# Fitting an antibody to a response regulatory domain

How can a binder cover a greasy patch that is ringed with charge? This site, on a response regulatory domain-containing protein from a Chloroflexota bacterium, sets leucines, a proline and a phenylalanine among many acidic side chains and a few basic ones. Burying hydrocarbon is generally favorable, but taking water away from a charge is costly unless a partner replaces it.

The binder is an antibody Fv, and residues are numbered sequentially along each chain. All structures here are computer models, and all outcomes are predictions drawn from them rather than measurements.

Target sequence: MSRARVLLLEDDMALRGLLHEALVAEDFDVLGFENVEDLRAAAADGGGDIIVADFWGGGQRTLLDSDRQEIQDLARMLPMILLTGRIWAAETSADELGARALIRKPFDLDDLLQTVEQIVQS

Starting design, the first running best: VH: EVQLQQSGPELVKPGASVKISCKASGYTFRRGIINWVKQSPEKSLEWIGEMYVRKDKITYNQNFKAKATLTVDQSSSTAYMQLKSLTSEDSAVYYCARGIIIYDSYAGVYFGVWGTGTTVTVSS VL: DIQMTQSPASLSASVGATVTITCRTSENIENLLAWYQQRQGKSPQLLVYAASRLADGVPSRFSGSGSGTQYSLKINSLQSEDVARYYCQHAYRGRSTFGGGTQLEIK

The predicted pose of the binder on its target:
Amino acid sequence: MSRARVLLLEDDMALRGLLHEALVAEDFDVLGFENVEDLRAAAADGGGDIIVADFWGGGQRTLLDSDRQEIQDLARMLPMILLTGRIWAAETSADELGARALIRKPFDLDDLLQTVEQIVQS
Amino acid sequence: EVQLQQSGPELVKPGASVKISCKASGYTFRRGIINWVKQSPEKSLEWIGEMYVRKDKITYNQNFKAKATLTVDQSSSTAYMQLKSLTSEDSAVYYCARGIIIYDSYAGVYFGVWGTGTTVTVSS
Amino acid sequence: DIQMTQSPASLSASVGATVTITCRTSENIENLLAWYQQRQGKSPQLLVYAASRLADGVPSRFSGSGSGTQYSLKINSLQSEDVARYYCQHAYRGRSTFGGGTQLEIK
Repeated sequence: MSRARVLLLEDDMALRGLLHEALVAEDFDVLGFENVEDLRAAAADGGGDIIVADFWGGGQRTLLDSDRQEIQDLARMLPMILLTGRIWAAETSADELGARALIRKPFDLDDLLQTVEQIVQS
Repeated sequence: EVQLQQSGPELVKPGASVKISCKASGYTFRRGIINWVKQSPEKSLEWIGEMYVRKDKITYNQNFKAKATLTVDQSSSTAYMQLKSLTSEDSAVYYCARGIIIYDSYAGVYFGVWGTGTTVTVSS
Repeated sequence: DIQMTQSPASLSASVGATVTITCRTSENIENLLAWYQQRQGKSPQLLVYAASRLADGVPSRFSGSGSGTQYSLKINSLQSEDVARYYCQHAYRGRSTFGGGTQLEIK
């Protein structure tokens, strides 16, 4: 019996596998995605309870307006945790993006798992 | 605070077995990864294996697969390592350590907290 | 198998000096590298993770650097409490390897 269904967006196969394994070990049901289009379709079908995403903004100082809009659109559909490499994270906040959390790399994987648990319990 | 309290020193005869305990506190034990490390009298460190407690999944260093057996008791938050068929080469200090998975561009496992250490002396 | 070659094996320096300990790897380990300090009679303690990130509570006179196959631990303004043995570690999950260690003494 799963605690909730996580829609996991991560295009790196090794990191997606790590997150998938960790979340399943915590009794979550997990659907992994490589791209936003497939994730959005799954969310629109009522196919998940929370989004965990590591996708946007590699190397740029600020998010592109199109990326920001994409994040905000997804965050309106489901509670969302953003995982970020850094640069654009200094220029915005989870609240500004409509997300429940913005977690900066590098981070302890247990902190992510705790955050997922807290959000799905509320 | 995270603590790993290990059982006391062991003086054993060649051919015997010993079981070392590592009692964890200060974190959610079932989410943890417990690692075991041997420190020789010459101060070299060797990784023995890891226990991913939630999944009861064990990964051994091949050099220790015939020597060590890792187990856990989740109800007491205690990890165990049994060493069998002891020889003088097994005389060492043995540590448990809590692994922390750090997510970045690549994920790594770092030993954030080490146990108190258990000295095993195998006497002829 | 990844080989971790730590140097020097021992070193002696005066209080206030800057010292550098090096860890070379047989292949690129993608910054999956830690440094540990072990004072005599104590358990090891994590100093640096992810090649360059200081663990909580570690004095800023310690720093880690490097990439690819070569990594360094630097201690600025050496203090007497820094007398210890230092180890590098390849922090790969499910297979971890330590360097041979470096004994640091005050002269």

## VH R30→N, K55→Y and Y103→W

Problem: What follows from removing positive charges in CDR-H1 and CDR-H2 while enlarging a CDR-H3 ring?

Solution: Predicted affinity decreases sharply, and the mutant cannot be placed reliably. Originally, VH R30 pairs with target E26 and VH K55 rests against target A25. VH Y103 nestles among target L15, L19, L83 and F107, hydrogen-bonding to target E10 and D54. Tryptophan may crowd that pocket, but its effect is not isolated.

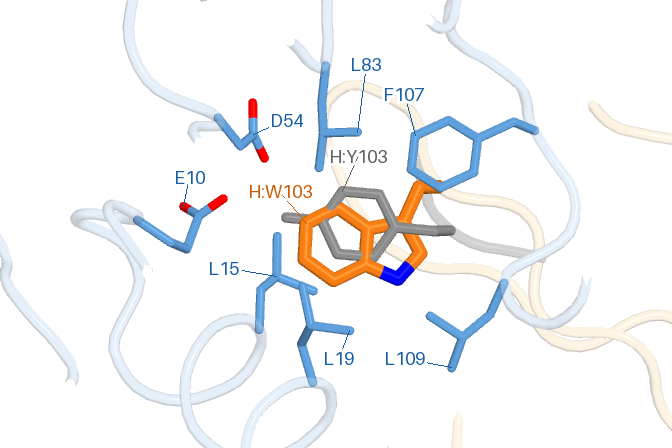
VH Y103→W near target E10, L15, D54 and F107, with the old side chain gray, the new one orange and target residues blue. The close-ups each come from a single predicted structure, whose polar contacts are dashed; a bond that most other predictions lack is treated as absent in the text.

## VH I102→W

Problem: How does tryptophan compare with isoleucine in this CDR-H3 position?

Solution: It brings a large predicted loss. VH I102 lies against target P106, F107 and D108. The mutant has no dependable pose, possibly because an indole is too bulky to sit along that loop.

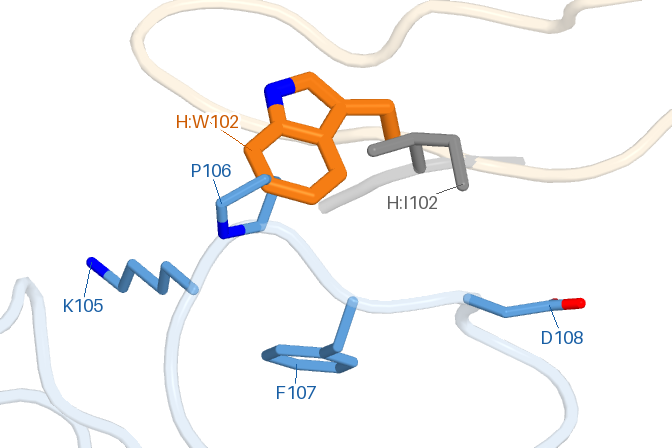
VH I102→W, overlaid on the earlier pose, beside target P106, F107 and D108.

## VH R31→E, K55→R, R98→F and A107→N

Problem: What happens when edits across the VH loops lower the net charge?

Solution: The modelled interface deteriorates severely, leaving the pose uncertain. VH R31 starts with salt bridges to target E26 and E117, and VH R98 with one to target D110. Removing these and adding an acid plausibly clashes with the acidic rim, though the other edits may contribute.

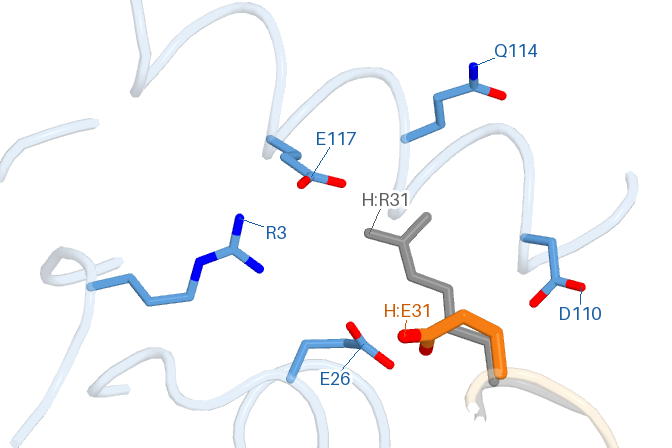
VH R31→E, overlaid on the earlier pose, near target R3, E26 and E117.

## VH R31→F, I100→N and I102→L

Problem: How does a CDR-H1 aromatic combine with replacing two CDR-H3 isoleucines?

Solution: The predicted effect is strongly negative, and no trustworthy arrangement emerges. Phenylalanine cannot keep the salt bridges of VH R31, while the other edits alter side chains lying against target D108. Charge and fit may both suffer.

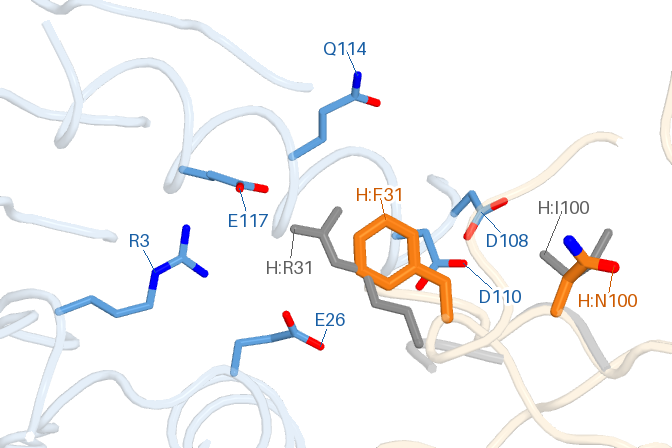
VH R31→F and I100→N, overlaid on the earlier pose, near target E26, D108 and E117.

## VH R98→K, I101→Y, I102→L and D104→E

Problem: What if CDR-H3 keeps its charges but changes its side-chain shapes?

Solution: This is predicted to destabilize the complex greatly. In the running best, VH I101 touches target L18 and bonds backbone to backbone with target L109, while VH I102 and D104 meet target P106. The new contacts are unresolved, but preserving charge appears insufficient.

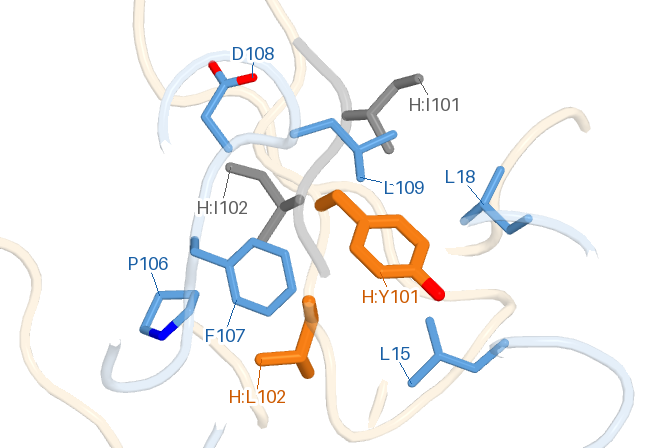
VH I101→Y and I102→L with target L18, P106, F107 and L109.

## VH A107→G with VL E30→D and L32→A

Problem: What does shortening side chains in CDR-H3 and CDR-L1 do?

Solution: Predicted affinity decreases. VH A107 grazes target L15 and L18, whereas glycine grazes only L18. Neither VL position holds a steady contact before or after. Elsewhere, VH R54 loses its hydrogen bond to target A25 and VH Y103 loses contact with target L83, suggesting an indirect shift in the loops.

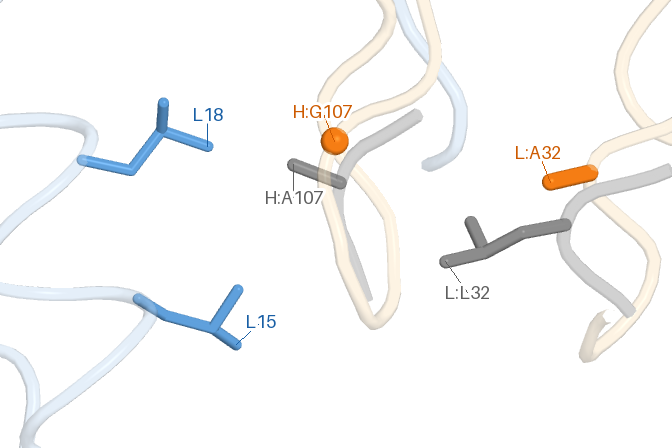
VH A107→G and VL L32→A with target L15 and L18.

## VH Y52→N

Problem: How does a small amide fare in place of this CDR-H2 ring?

Solution: The predicted loss is large. VH Y52 leans on target A25, and the mutant finds no convincing pose. That modest contact hardly explains so big an effect; the ring may also support neighboring loops.

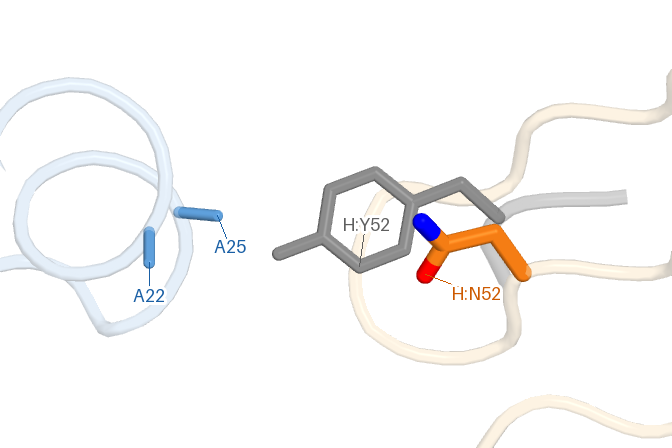
VH Y52→N beside target A22 and A25.

## VH Y103→H

Problem: What comes of a smaller, more polar ring in CDR-H3?

Solution: Predicted affinity falls steeply, with no reliable placement. Histidine probably offers too little nonpolar surface to target L15, L19 and F107, which surround the tyrosine.

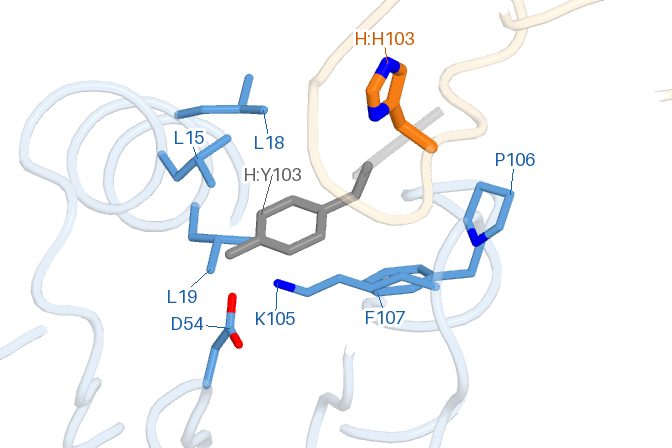
VH Y103→H, overlaid on the earlier pose, among target L15, L19, D54 and F107.

## VH R30→N, R98→F, Y103→R and D104→G

Problem: What if charges are redistributed across CDR-H1 and CDR-H3, and a glycine is added?

Solution: A large predicted loss follows, and the geometry becomes uncertain. The edits remove partners for target E26 and D110, put charge where tyrosine meets leucines, and delete a side chain touching target P106. Any of these could matter.

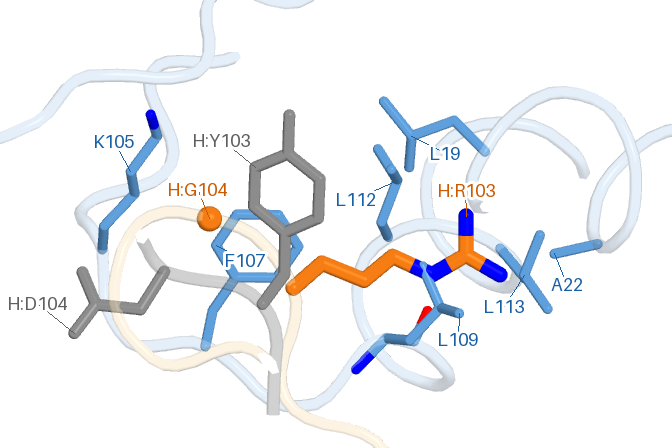
VH Y103→R and D104→G, overlaid on the earlier pose, near target L19, K105, F107 and L109.

## VH R54→N, I102→N and A107→D

Problem: How do small polar residues serve in CDR-H2 and CDR-H3?

Solution: They are predicted to destabilize the complex severely, and no clear pose remains. VH R54 originally engages target A25 and D27. The other edits bring polar groups toward target P106, F107, L15 and L18, where shedding water may go unrewarded.

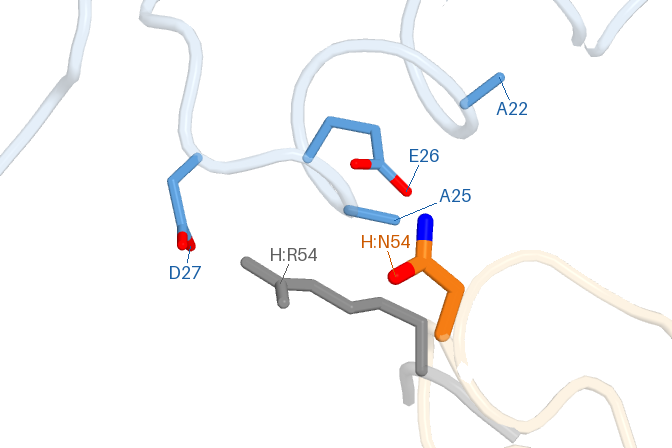
VH R54→N, overlaid on the earlier pose, beside target A25, E26 and D27.

## VH Y103→K

Problem: What does a flexible, positive side chain do in place of this tyrosine?

Solution: Its predicted effect is strongly negative. Lysine might seem a partner for target E10 and D54, which hydrogen-bond to the tyrosine, yet no credible pose results. Burying a charge among the pocket's leucines probably costs too much.

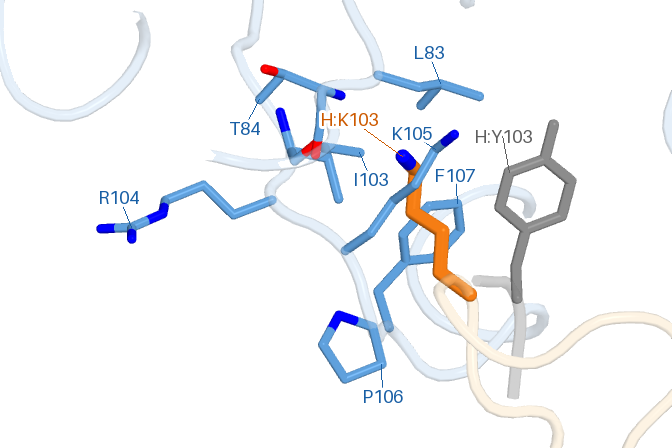
VH Y103→K, overlaid on the earlier pose, near target L83, K105 and F107.

## VH R30→K and R31→A with VL R93→H

Problem: What follows from replacing arginines in CDR-H1 and CDR-L3?

Solution: The modelled interface deteriorates. Salt bridges from VH to target E26 and E117 disappear, as does the one from VL to target E21. Of the new residues, only VH A31 even brushes the target, at E26. Lost charge pairing is the likely cause.

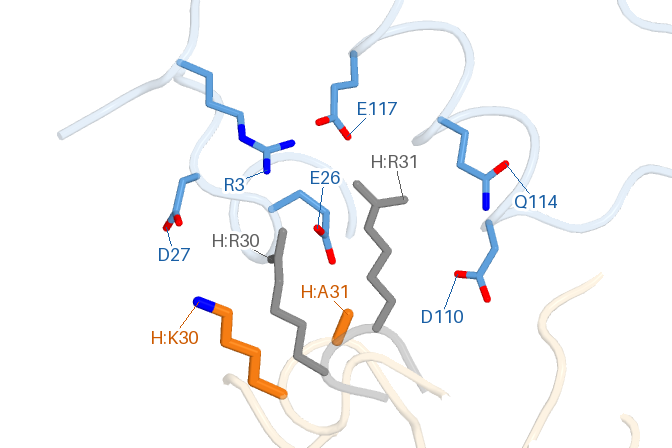
VH R30→K and R31→A near target R3, E26 and E117.

## VH R31→K, R54→N and S105→E

Problem: What if two arginines become lysine and asparagine while CDR-H3 acquires an acid?

Solution: Predicted affinity increases, and this mutant becomes the running best. VH K31 keeps the salt bridge to target E26, giving up both the bridge to target E117 and a close approach to the like-charged target R3. VH N54 loses the bonds to target A25 and D27, merely skimming A25. Where VH S105 grazes target L15, glutamate pairs with target R86. The new pair and reduced repulsion may together outweigh the losses.

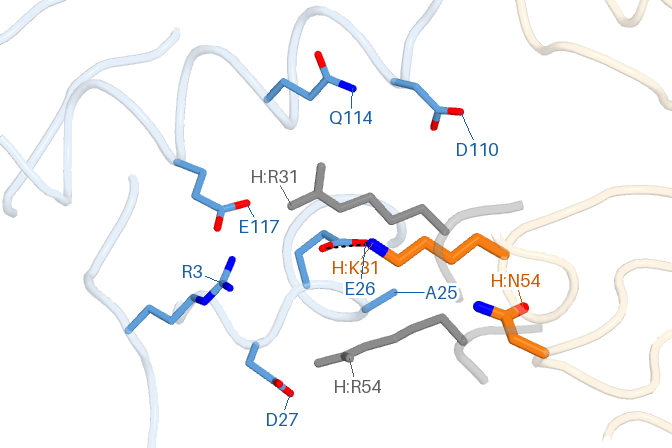
VH R31→K and R54→N near target R3, A25, E26 and D27.

## VH R98→H

Problem: How does histidine compare with arginine at the base of CDR-H3?

Solution: Predicted affinity drops sharply. The salt bridge to target D110 vanishes, and no lasting contact replaces it. Histidine, shorter and mostly neutral, seems unable to serve this acid.

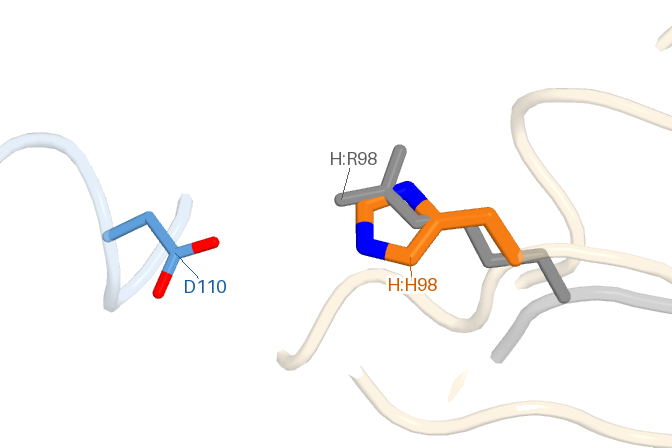
VH R98→H beside target D110.

## VH Y103→I

Problem: What does a branched hydrocarbon do in place of this tyrosine?

Solution: It is predicted to stabilize the complex and joins the running best. Isoleucine gives up the hydrogen bonds to target E10 and D54 and the packing against target D54, L83 and K105. It still touches target L15, L19 and F107, keeps the backbone bond to F107, and adds target L109. Given the histidine and lysine results, nonpolar fit seems to matter more here than a ring or a polar tip.

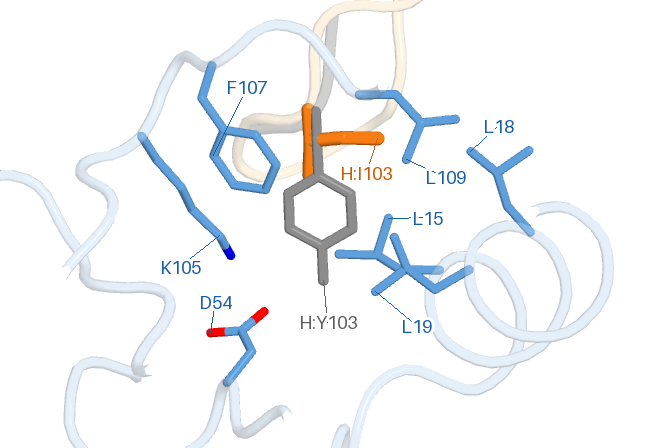
VH Y103→I among target L15, L19, F107 and L109.

## VH I103→G

Problem: What happens with no side chain at this position?

Solution: The modelled interface deteriorates greatly, without a dependable pose. Glycine could still offer a backbone bond to target F107, but it probably leaves the space beside target L15 and L19 empty and loosens the loop. Isoleucine stays.

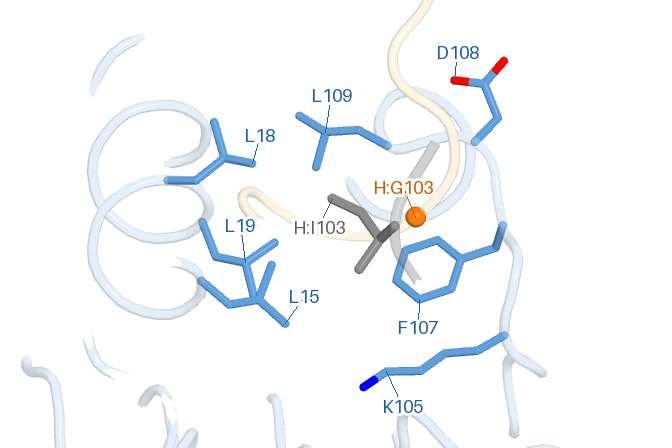
VH I103→G, overlaid on the earlier pose, among target L15, L19, F107 and L109.

## VH K31→R and K57→R with VL Y49→G and R93→K

Problem: How do lysine and arginine swaps combine with removing a VL framework ring?

Solution: They yield a predicted gain, and all are carried forward. VH R31 retains the bridge to target E26, adds one to target D27 and hydrogen-bonds to the backbone of target A25. VH position 57 and VL position 49 lack steady contacts before and after, and VL K93 loses a faint touch on target L18.

Elsewhere, VL A50 and S52 gain hydrogen bonds to target R86, and VL R53 meets target F107, while VH I102 and I103 release target D108 and L109, respectively. Removing the ring may let CDR-L2 settle closer, but no single edit can be credited.

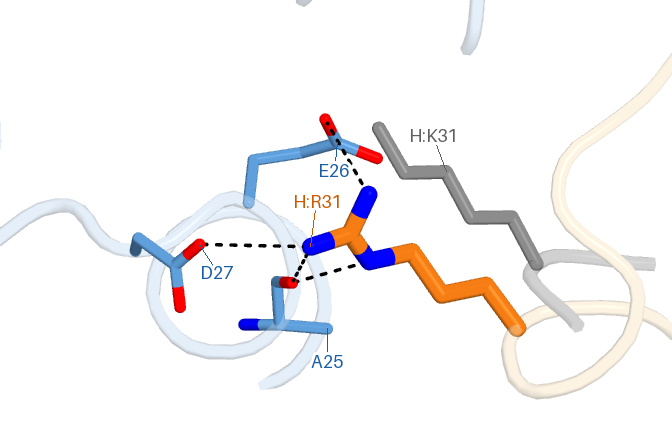
VH K31→R beside target A25, E26 and D27.

## The resulting design

This last mutant is the best overall, with a large predicted gain over the start. It carries VH R54→N, K57→R, Y103→I and S105→E, plus VL Y49→G and R93→K. VH position 31 is arginine again.

Final sequence: VH: EVQLQQSGPELVKPGASVKISCKASGYTFRRGIINWVKQSPEKSLEWIGEMYVNKDRITYNQNFKAKATLTVDQSSSTAYMQLKSLTSEDSAVYYCARGIIIIDEYAGVYFGVWGTGTTVTVSS VL: DIQMTQSPASLSASVGATVTITCRTSENIENLLAWYQQRQGKSPQLLVGAASRLADGVPSRFSGSGSGTQYSLKINSLQSEDVARYYCQHAYKGRSTFGGGTQLEIK

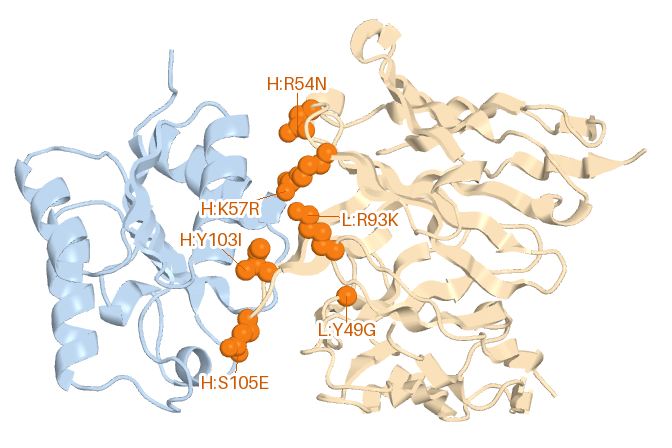
The whole final complex, with the target pale blue, the binder pale orange and side chains that differ from the start as orange spheres.

## What this target wants

The predictions favor a nonpolar center of isoleucines at VH 101, 102 and 103. These cover target L15, P106, F107 and L109, with backbone hydrogen bonds to the last two.

Around that center, they favor complementary charges: VH R98 for target D110, and arginine or lysine at VH 31 for target E26. In the final model, VL R53 lies along target P106 to D108 and pairs with target D111. Target R86 hydrogen-bonds to VL A50 and S52, and its salt bridge is now with VH D104 rather than VH E105.

Single edits argue against histidine, lysine or glycine at VH 103, tryptophan at VH 102, histidine at VH 98 and asparagine at VH 52. Combined edits suggest, less firmly, avoiding wholesale reshaping of CDR-H3 or leaving the acidic rim without positive partners.